# Supplementary Note: Side-Chain Requirements of a Nanobody Interface on Holo-[acyl-carrier-protein] Synthase

## The site and the starting binder

The target was holo-[acyl-carrier-protein] synthase from an unclassified member of the Bacillota, an enzyme that attaches the phosphopantetheine arm to acyl carrier protein. The binder was a nanobody of 124 residues. No binding was measured: both the structures and the outcomes below were computed by a structure prediction model.

The site posed a mixed chemical problem. Much of it was acidic, with Asp17, Asp18, Glu21, Glu36 and Glu38 spread over helices and loops. Among these acids lay two lysines, Lys30 and Lys41, three aromatic residues, Tyr29, Tyr32 and Phe35, and the greasy side chain of Leu33. Ser26 and Ser34 added small polar groups. A binder therefore had to meet negative charge, positive charge and nonpolar surface within one footprint.

Target sequence: MIGVDIIKISRVYNLQDDFPERILSSDEYKRYLSFEDEENKARFLATRWASKEAYVKASGNKTIDFRKISVMSDESGRPHLYVNGKECGEVSLSHDGYAIAVVLIKE

Starting binder sequence: QVQLVESGGGLVQAGGSLKVSCAASGRTLRMTHAAWFRQAPGKEREFVSGIFRSGGILYADSVKGRFTISRDNTKNTVSLQMDSLKPEDTAVYYCAAYIKDYEKGGGYRSKYYWGQGTQVTVSS

Folding the sequences together gives this model.
Amino acid sequence: MIGVDIIKISRVYNLQDDFPERILSSDEYKRYLSFEDEENKARFLATRWASKEAYVKASGNKTIDFRKISVMSDESGRPHLYVNGKECGEVSLSHDGYAIAVVLIKE
Amino acid sequence: QVQLVESGGGLVQAGGSLKVSCAASGRTLRMTHAAWFRQAPGKEREFVSGIFRSGGILYADSVKGRFTISRDNTKNTVSLQMDSLKPEDTAVYYCAAYIKDYEKGGGYRSKYYWGQGTQVTVSS
Repeated sequence: MIGVDIIKISRVYNLQDDFPERILSSDEYKRYLSFEDEENKARFLATRWASKEAYVKASGNKTIDFRKISVMSDESGRPHLYVNGKECGEVSLSHDGYAIAVVLIKE
Repeated sequence: QVQLVESGGGLVQAGGSLKVSCAASGRTLRMTHAAWFRQAPGKEREFVSGIFRSGGILYADSVKGRFTISRDNTKNTVSLQMDSLKPEDTAVYYCAAYIKDYEKGGGYRSKYYWGQGTQVTVSS
């Protein structure tokens, strides 16, 4: 099953201050807070938000807590999707003013 | 202009304790999400602890049970109590925080600020 979502990056500037805490996993939030500039923070948040929406579409799991979904890049910069601490499916990200995420879940 | 200022660093023997604090100065209303990072010479900056607007708290595994983060909203300060210090804790400690900043036009939004850092040295 394939899920896709797109989020305009500028939308994250209008969210409540606690939105990143509500949707980012612990590892994602640590990374998010480590960025020094607002553009990188916004891009990171938007791509992870889109990834979690895409996961919901691909999995059909509409009740999952987004904080249980973690999308982290490896040393090469390749993103990996984790759900409840276990790697799950595949994810691809792109951005250019918008953040787009594609999630593929096998079986 | 809003600034974050760290204090409380210094030299302490292994097994000792130290408290570092971070205060917002300027025309700020409220520090919301705050975090401590540290950077040892030749290493990348790493997350130490964070305290969120909700009151939620997060620690790096290497400091759990030894460090305690706290916040005083009245003084716009966040503090890190560091107990059972080890030589490996030697680093420059940086505060980073979202601080609400009024914008023209009746709205406001948080901006993310970094302090200049305070040195913590733990001797054997």

Residue numbers run sequentially along each chain and do not follow an antibody numbering scheme. The model did not place the starting binder on the target with confidence, so its contacts could not be described. This binder was the first reference, and each step below was compared with the reference standing at that time.

## CDR1, the start of CDR2 and the end of CDR3

Step 1 combined two mutations, T32I in CDR1 and F52Y in CDR2. Under this pair, interaction with the target was predicted to be disfavoured, and the reference was kept. T32I exchanged a small polar side chain for a nonpolar one, while F52Y added a hydroxyl to an aromatic ring. Neither the reference nor the variant had a reliable pose, so the contacts could not explain the result or divide it between the two mutations.

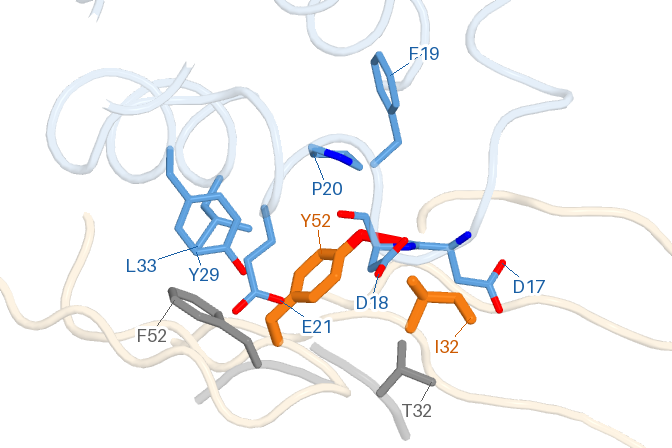
Close-up of T32I and F52Y, with the old side chains in gray, the new ones in orange and target residues including Asp17, Glu21, Tyr29 and Leu33 in blue. The close-ups each come from a single predicted structure, whose polar contacts are dashed; only those that persist from model to model count as bonds in the text.

Step 2 made one mutation near the end of CDR3, Y112E. Applied to this binder, it was predicted to be detrimental to binding the target, and the reference again stayed in place. The mutation replaced a large aromatic side chain with a negatively charged one. With no trustworthy placement before or after, the cause remained open.

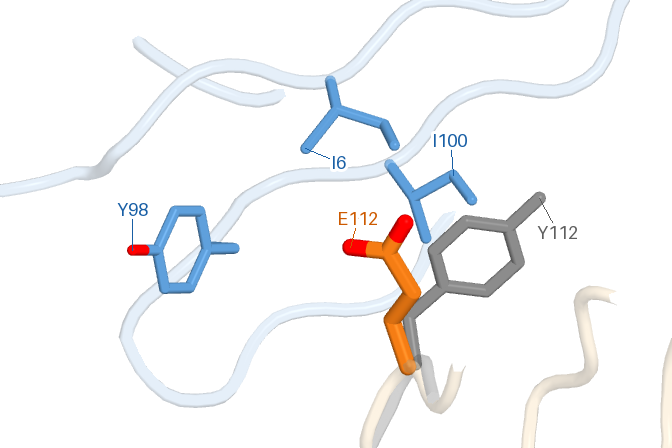
Close-up of Y112E, with the old binder laid onto the new pose and target residues Ile6, Tyr98 and Ile100 drawn.

Step 3 returned to CDR2 with F52K. Against the target, this variant was predicted to perform far better than the reference, and it became the new reference. The binder now had a describable pose, in which Lys52 lay against the target's Glu21 and Tyr29. A likely reason is charge: lysine is positive and glutamate negative, an attraction that phenylalanine could not offer.

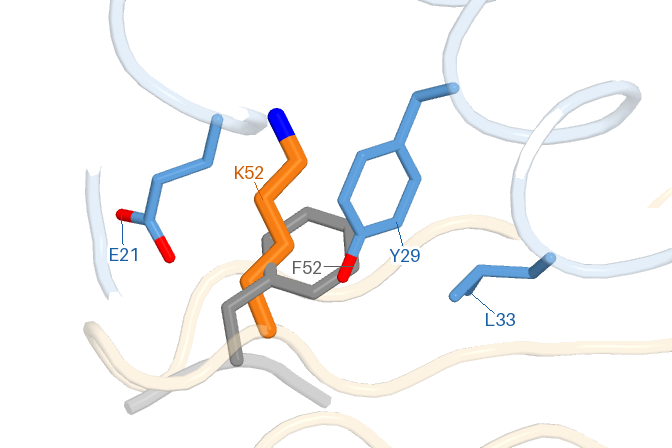
Close-up of F52K, with target residues Glu21, Tyr29 and Leu33 drawn.

## The acidic edge and the Tyr32–Lys41 surface

Step 4 paired R53T in CDR2 with Y98F in CDR3. The binder bearing both was predicted to engage the target less tightly than the reference, which was retained. Arg53 had formed a salt bridge with the target's Asp17 and packed against it; Thr53 lost both contacts but kept the backbone hydrogen bond to Glu21. Tyr98 had hydrogen-bonded to Tyr32 while packing on Tyr32 and Lys41. Phe98 preserved the packing but, lacking a hydroxyl, not the hydrogen bond. Either loss could have contributed, and the pair did not separate them.

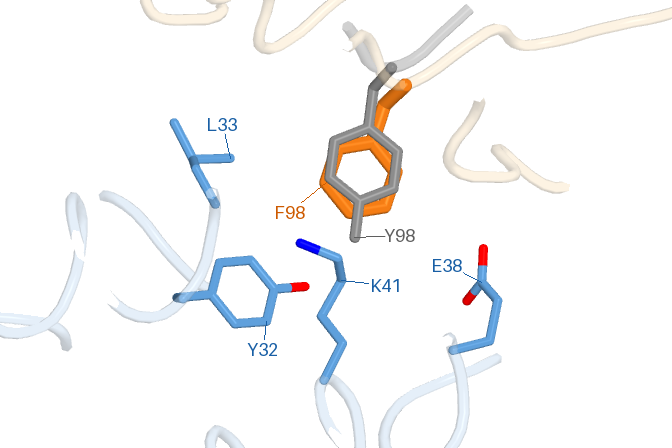
Close-up of Y98F, with target residues Tyr32, Leu33, Glu38 and Lys41 drawn.

Step 5 changed one CDR2 position, S54Y. The predicted effect on the binder's hold on the target was a looser one, so the reference did not change. Ser54 had made hydrogen bonds to Glu21 through both its backbone and its side chain. Tyr54 kept only slight contact with Asp18 and Glu21. Binder residue His33 also lost its hydrogen bonds to Tyr29 and to the backbone of Asp17, together with its packing on Glu21. The larger side chain was probably too bulky for a place that had suited serine.

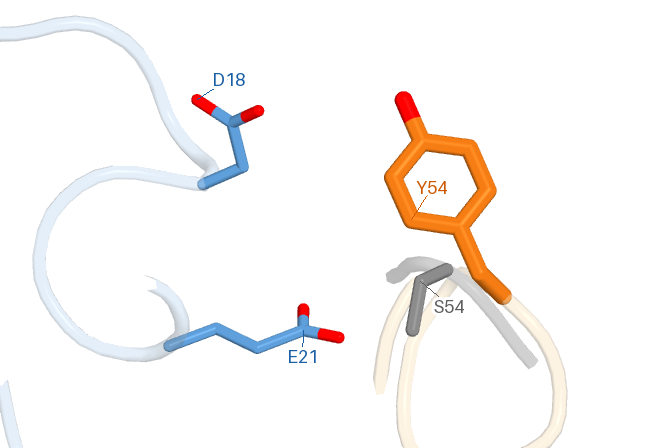
Close-up of S54Y, with target residues Asp18 and Glu21 drawn.

Step 6 altered CDR3 at two places, K100V and Y112K. The binder was changed by both together, and what followed for predicted binding was severe impairment; the reference held. Lys100 had formed a salt bridge with Asp17. Tyr112 had packed on Leu33 and Lys41, with its side chain hydrogen-bonded to the backbone of Leu33 and its own backbone hydrogen-bonded to Glu38. The variant had no dependable pose. Valine cannot form a salt bridge, and lysine lacks an aromatic ring, so both substitutions plausibly cost something, in unknown proportion.

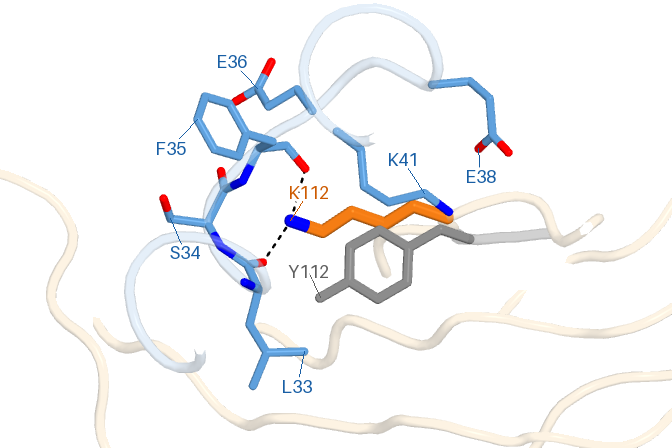
Close-up of Y112K, with target residues including Leu33, Glu36, Glu38 and Lys41 drawn.

Step 7 tested R53T by itself. Under this variant, interaction with the target was predicted to be essentially unaffected, and the reference was not replaced. As in step 4, Thr53 gave up the salt bridge and packing with Asp17 but held the backbone hydrogen bond to Glu21. This time the binder's Arg30 formed a salt bridge with Asp17, which may have compensated for the lost charge. The weaker result of step 4 therefore pointed towards Y98F, or towards the combination, rather than R53T alone.

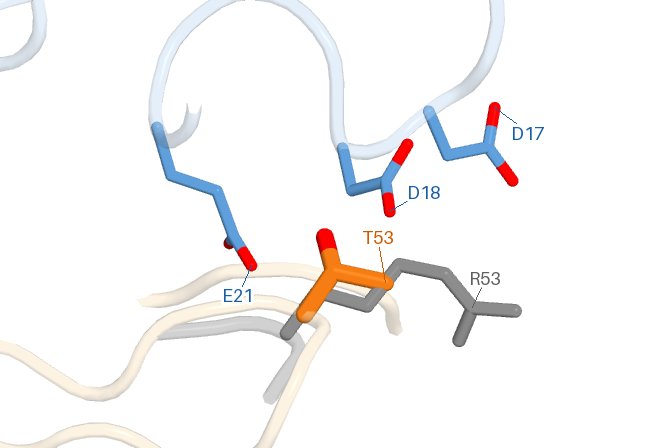
Close-up of R53T, with target residues Asp17, Asp18 and Glu21 drawn.

Step 8 joined L58A, late in CDR2, to K100L in CDR3. Applied to this binder, the pair was predicted to be strongly detrimental to binding the target, and the reference stood. Leu58 had packed on Tyr29 and Lys30, while Lys100 had bridged to Asp17. The confident pose was lost, and with it both sets of contacts. Alanine offers less nonpolar surface than leucine, and leucine carries no charge to replace that of lysine. The two effects could not be told apart.

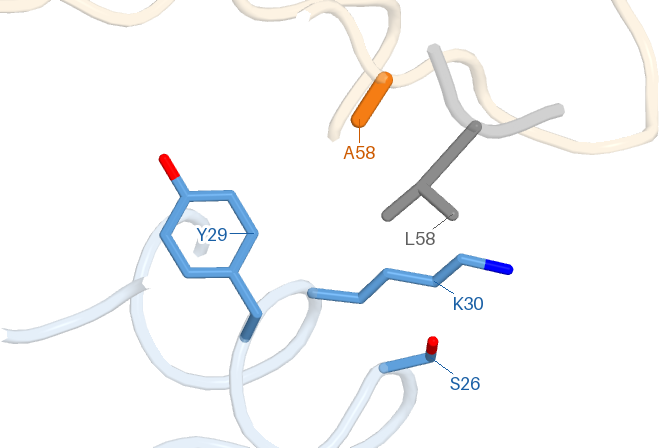
Close-up of L58A, with target residues Ser26, Tyr29 and Lys30 drawn.

## CDR1 and the far side of CDR3

Step 9 combined H33S in CDR1 with R109F in CDR3. Against the target, the variant was predicted to perform better than the reference, and it was carried forward as the new one. His33 had hydrogen-bonded to Tyr29 and to the backbone of Asp17, and had packed on Glu21 and Tyr29; Ser33 only grazed those last two residues. Arg109 had made no lasting contact, whereas Phe109 lightly touched Asp17. Ser54 lost its side-chain hydrogen bond to Glu21. The listed contacts had thinned, so they did not explain the gain, and the credit could not be assigned to either mutation.

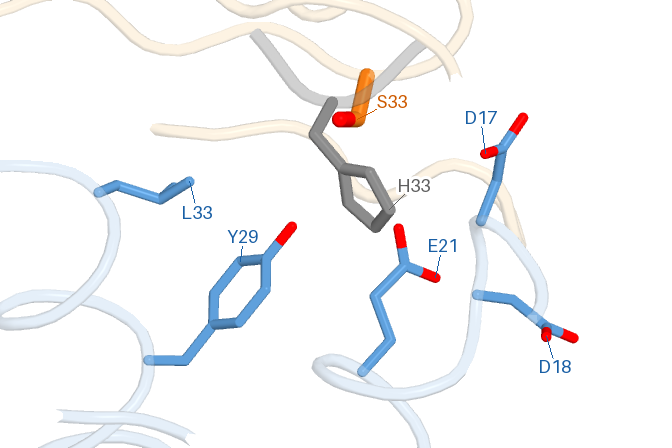
Close-up of H33S, with target residues including Asp17, Glu21, Tyr29 and Leu33 drawn.

Step 10 changed CDR3 through S110Y and Y112E. The binder bearing both was predicted to engage the target far less tightly than the reference, which remained in use. Ser110 had hydrogen-bonded to Asp17 through its backbone and its side chain. Tyr112 had packed on Leu33 and Lys41 and hydrogen-bonded to the backbone of Leu33. None of this survived in a confident pose. Glutamate could not supply the aromatic surface of Tyr112, a plausible part of the loss, although S110Y may have contributed as well.

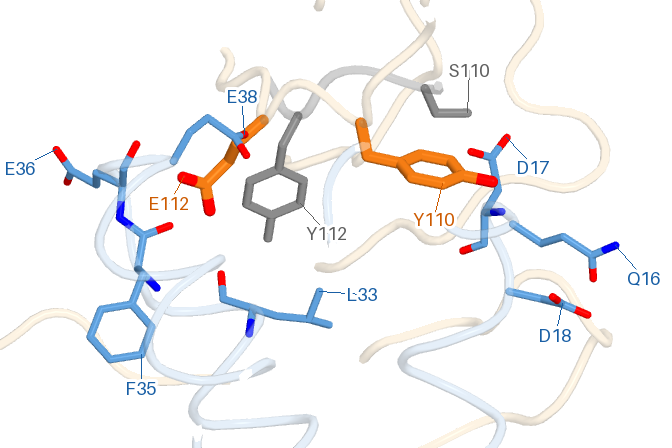
Close-up of S110Y and Y112E, with the variant laid onto the earlier design's pose and target residues including Asp17, Leu33, Glu36 and Glu38 drawn.

Step 11 paired L58Y in CDR2 with S110K in CDR3. The predicted effect on the binder's hold on the target was a much looser one, and the reference was left unchanged. On paper, the local contacts looked richer: Tyr58 packed on Tyr29, Lys30 and Leu33, and Lys110 formed a salt bridge with Asp17. Yet the whole pose shifted. Binder residue Arg45 lost its salt bridge with Glu36, and Tyr98 lost its hydrogen bond to Tyr32. The new local contacts probably did not repay these losses, but the responsible mutation was not identified.

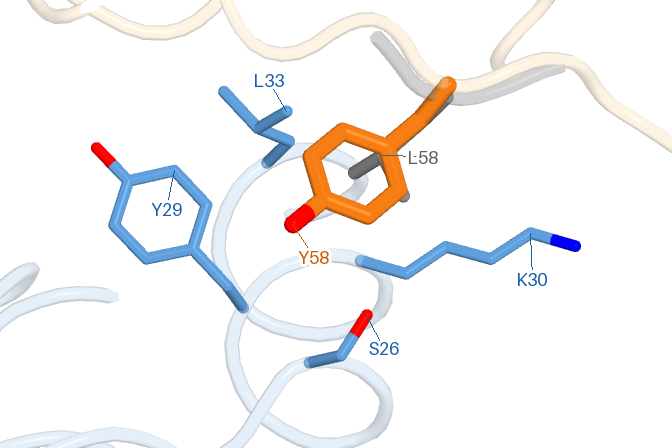
Close-up of L58Y, with the old binder laid onto the new pose and target residues Ser26, Tyr29, Lys30 and Leu33 drawn.

Step 12 made two further CDR3 mutations, Y102L and Y108P. The binder was changed by both, and what followed for predicted binding was enhancement, so the pair entered the reference. Neither tyrosine had held a steady contact with the target. Leu102 had none either, and Pro108 just reached Asp17. Such slight contact did not account for the gain. Proline is more rigid than tyrosine and might have steadied the loop, but the paired result could not establish this.

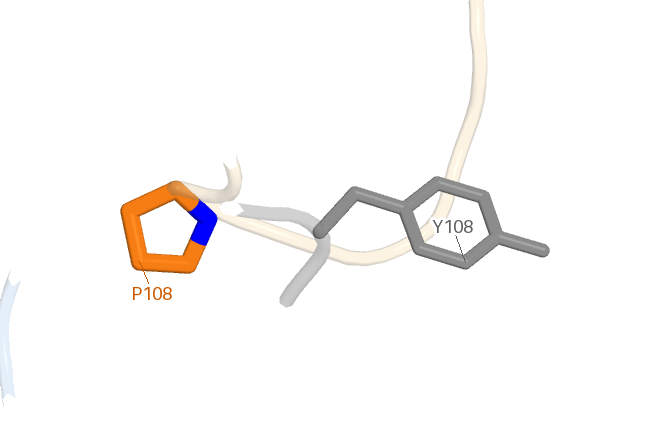
Close-up of Y108P, with the old binder laid onto the new pose and no target residue near enough to be drawn.

## The lysine contact and the Asp17 side of CDR3

Step 13 substituted one CDR2 residue, K52R. Under this variant, interaction with the target was predicted to be disfavoured, and the reference was preserved. Arg52 still packed on Glu21 and Tyr29 and still carried a positive charge. Elsewhere, Ser54 lost its backbone hydrogen bond to Glu21, while Ser110 gained one to Asp17. Positive charge alone was evidently not sufficient; the larger arginine may have fitted less well, though the contacts gave no firm explanation.

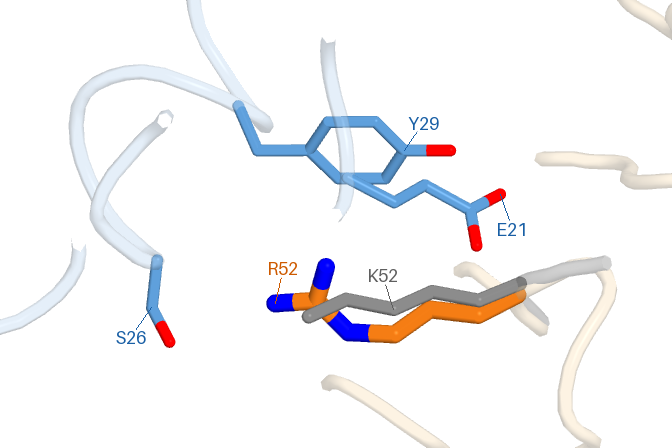
Close-up of K52R, with target residues Glu21, Ser26 and Tyr29 drawn.

Step 14 combined Y98F with S110P, both in CDR3. Applied to this binder, the pair was predicted to be detrimental to binding the target, and the reference carried on. Tyr98 had hydrogen-bonded to Tyr32 and Lys41; Phe98 instead packed on Tyr32, Leu33 and Lys41. Ser110 had hydrogen-bonded to Asp17, whereas Pro110 merely packed against it. Arg45 also lost its packing on Glu36. Both substitutions exchanged polar contacts for nonpolar ones, a probable disadvantage beside charged and hydroxyl-bearing residues.

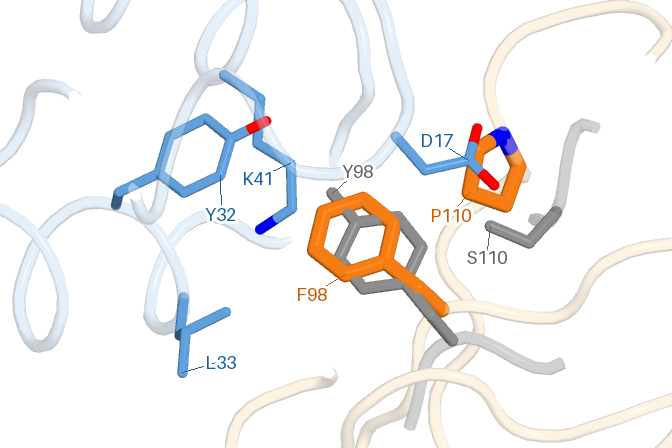
Close-up of Y98F and S110P, with target residues Asp17, Tyr32, Leu33 and Lys41 drawn.

Step 15 joined S54I in CDR2 to Y112S in CDR3. Against the target, the variant was predicted to perform far worse than the reference, which was kept. Ile54 lost the backbone hydrogen bond that Ser54 had made to Glu21. Ser112 gained a hydrogen bond to Lys41 but lost the packing on Leu33 and Lys41 and the hydrogen bond to the Leu33 backbone. The Arg53–Asp17 salt bridge also disappeared, and Tyr98 exchanged its bonds to Tyr32 and Lys41 for one to the Leu33 backbone. Serine was probably too small to replace the tyrosine's surface, though S54I shared in the result to an unknown degree.

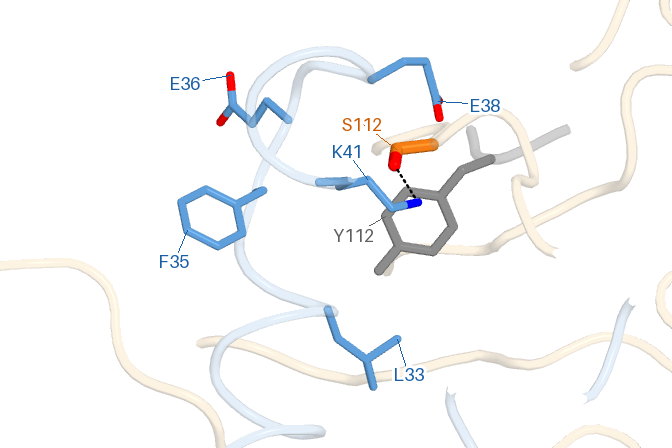
Close-up of Y112S, with target residues including Leu33, Glu36, Glu38 and Lys41 drawn.

## Positions away from the contacts, and Tyr98

Step 16 made the small CDR1 mutation T32S. The binder bearing it was predicted to engage the target about as tightly as the reference, and no replacement was made. Neither Thr32 nor Ser32 touched the target steadily. The change between two small, hydroxyl-bearing side chains was mild, in keeping with the flat result.

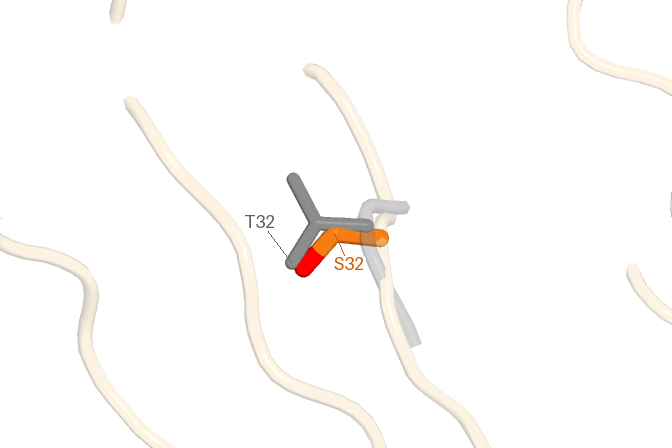
Close-up of T32S, with no target residue near enough to be drawn.

Step 17 placed two mutations in the middle of CDR3, E103S and G105P. The predicted effect on the binder's hold on the target was neither tighter nor looser to any clear extent, and the reference persisted. None of the old or new side chains made steady contact. Ser110 gained a backbone hydrogen bond to Asp17, while Arg45 lost its packing on Glu36; these small shifts may have offset each other.

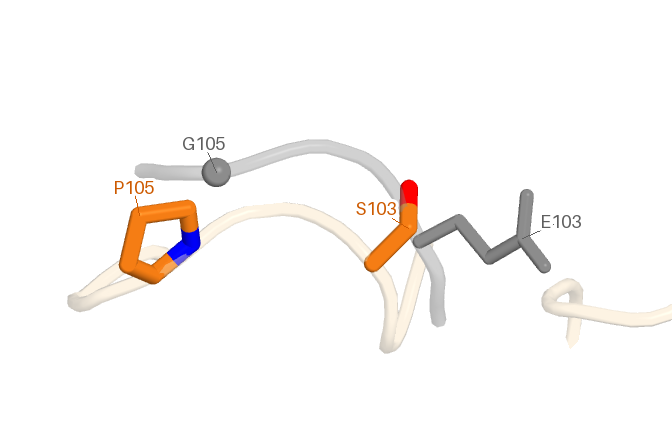
Close-up of E103S and G105P, with no target residue near enough to be drawn.

Step 18 tested Y98P in CDR3 without a companion. The binder was changed by this mutation, and what followed for predicted binding was severe impairment; the reference was not displaced. Pro98 kept none of the hydrogen bonds that Tyr98 had made to Tyr32 and Lys41, and Tyr112 lost its bond to the Leu33 backbone. Phe109 gained packing on Glu38, evidently without making up the deficit. Proline has neither a hydroxyl nor an aromatic ring, which probably explains much of the loss.

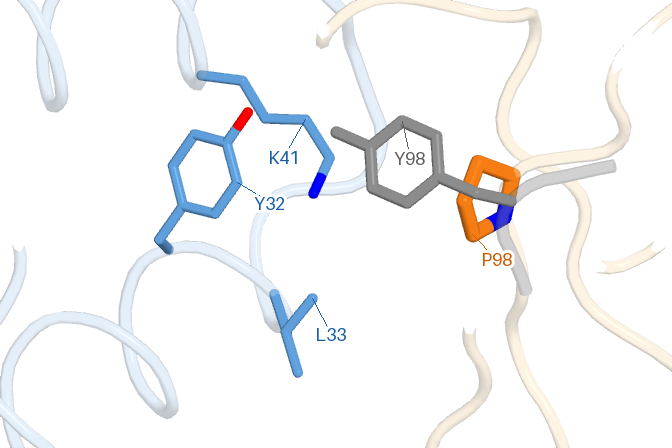
Close-up of Y98P, with target residues Tyr32, Leu33 and Lys41 drawn.

## The final complex

The best design was the reference established at step 12. It carried H33S, F52K, Y102L, Y108P and R109F relative to the starting binder, and was predicted to bind far better than that binder. Confidence in its modelled interface was moderate.

Final binder sequence: QVQLVESGGGLVQAGGSLKVSCAASGRTLRMTSAAWFRQAPGKEREFVSGIKRSGGILYADSVKGRFTISRDNTKNTVSLQMDSLKPEDTAVYYCAAYIKDLEKGGGPFSKYYWGQGTQVTVSS

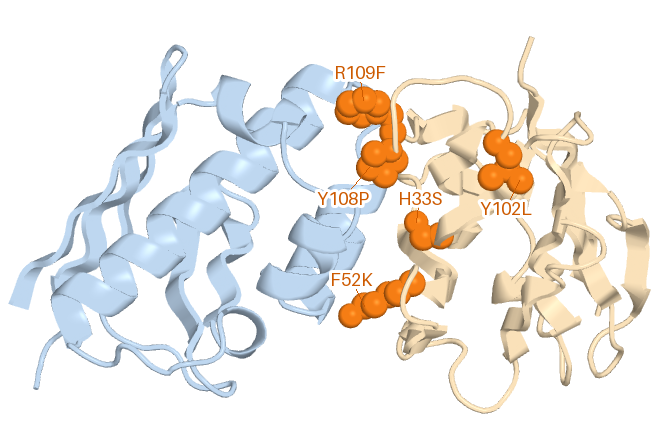
The whole final complex, with the target in pale blue, the binder in pale orange and the side chains that differ from the start shown as orange spheres.

## What this target wants from a binder

The predictions favored a lysine at position 52, beside the target's Glu21 and Tyr29. Phenylalanine was far poorer there, and arginine, though also positive, was worse than lysine. At position 54 they favored a small serine whose backbone could reach Glu21: tyrosine alone was unfavorable, and isoleucine failed as part of a pair. Arg53 bridged to Asp17, but threonine alone served about equally well in an earlier reference, so that salt bridge appeared replaceable.

Two CDR3 tyrosines carried the opposite side of the interface. Position 98 called for an aromatic ring with a hydroxyl, facing Tyr32 and Lys41; proline alone was severely unfavorable, and phenylalanine was worse in both pairs that contained it. Position 112 called for tyrosine against Leu33 and Lys41. Glutamate alone was unfavorable in the starting binder, and lysine, glutamate and serine each appeared in pairs that fared far worse.

Other preferences were less certain. Leu58, packed on Tyr29 and Lys30, and Ser110, beside Asp17, were best left alone, but their replacements were tested only in pairs. Replacing Lys100 also accompanied large losses, again only in pairs, and the final model showed no steady contact for it. The framework residues Phe37, Arg45, Phe47 and Trp114 contributed contacts around Lys30, Leu33, Ser34 and Glu36 but were never mutated.

The gains from H33S with R109F, and from Y102L with Y108P, remained unassigned within each pair and poorly explained by contacts. Overall, the predictions favored a well-fitted positive charge near Glu21, small polar residues near Glu21 and Asp17, and hydroxyl-bearing aromatic residues over Tyr32, Leu33 and Lys41. They advised against bulk at position 54, loss of either tyrosine, and judging a mutation by its new local contacts alone.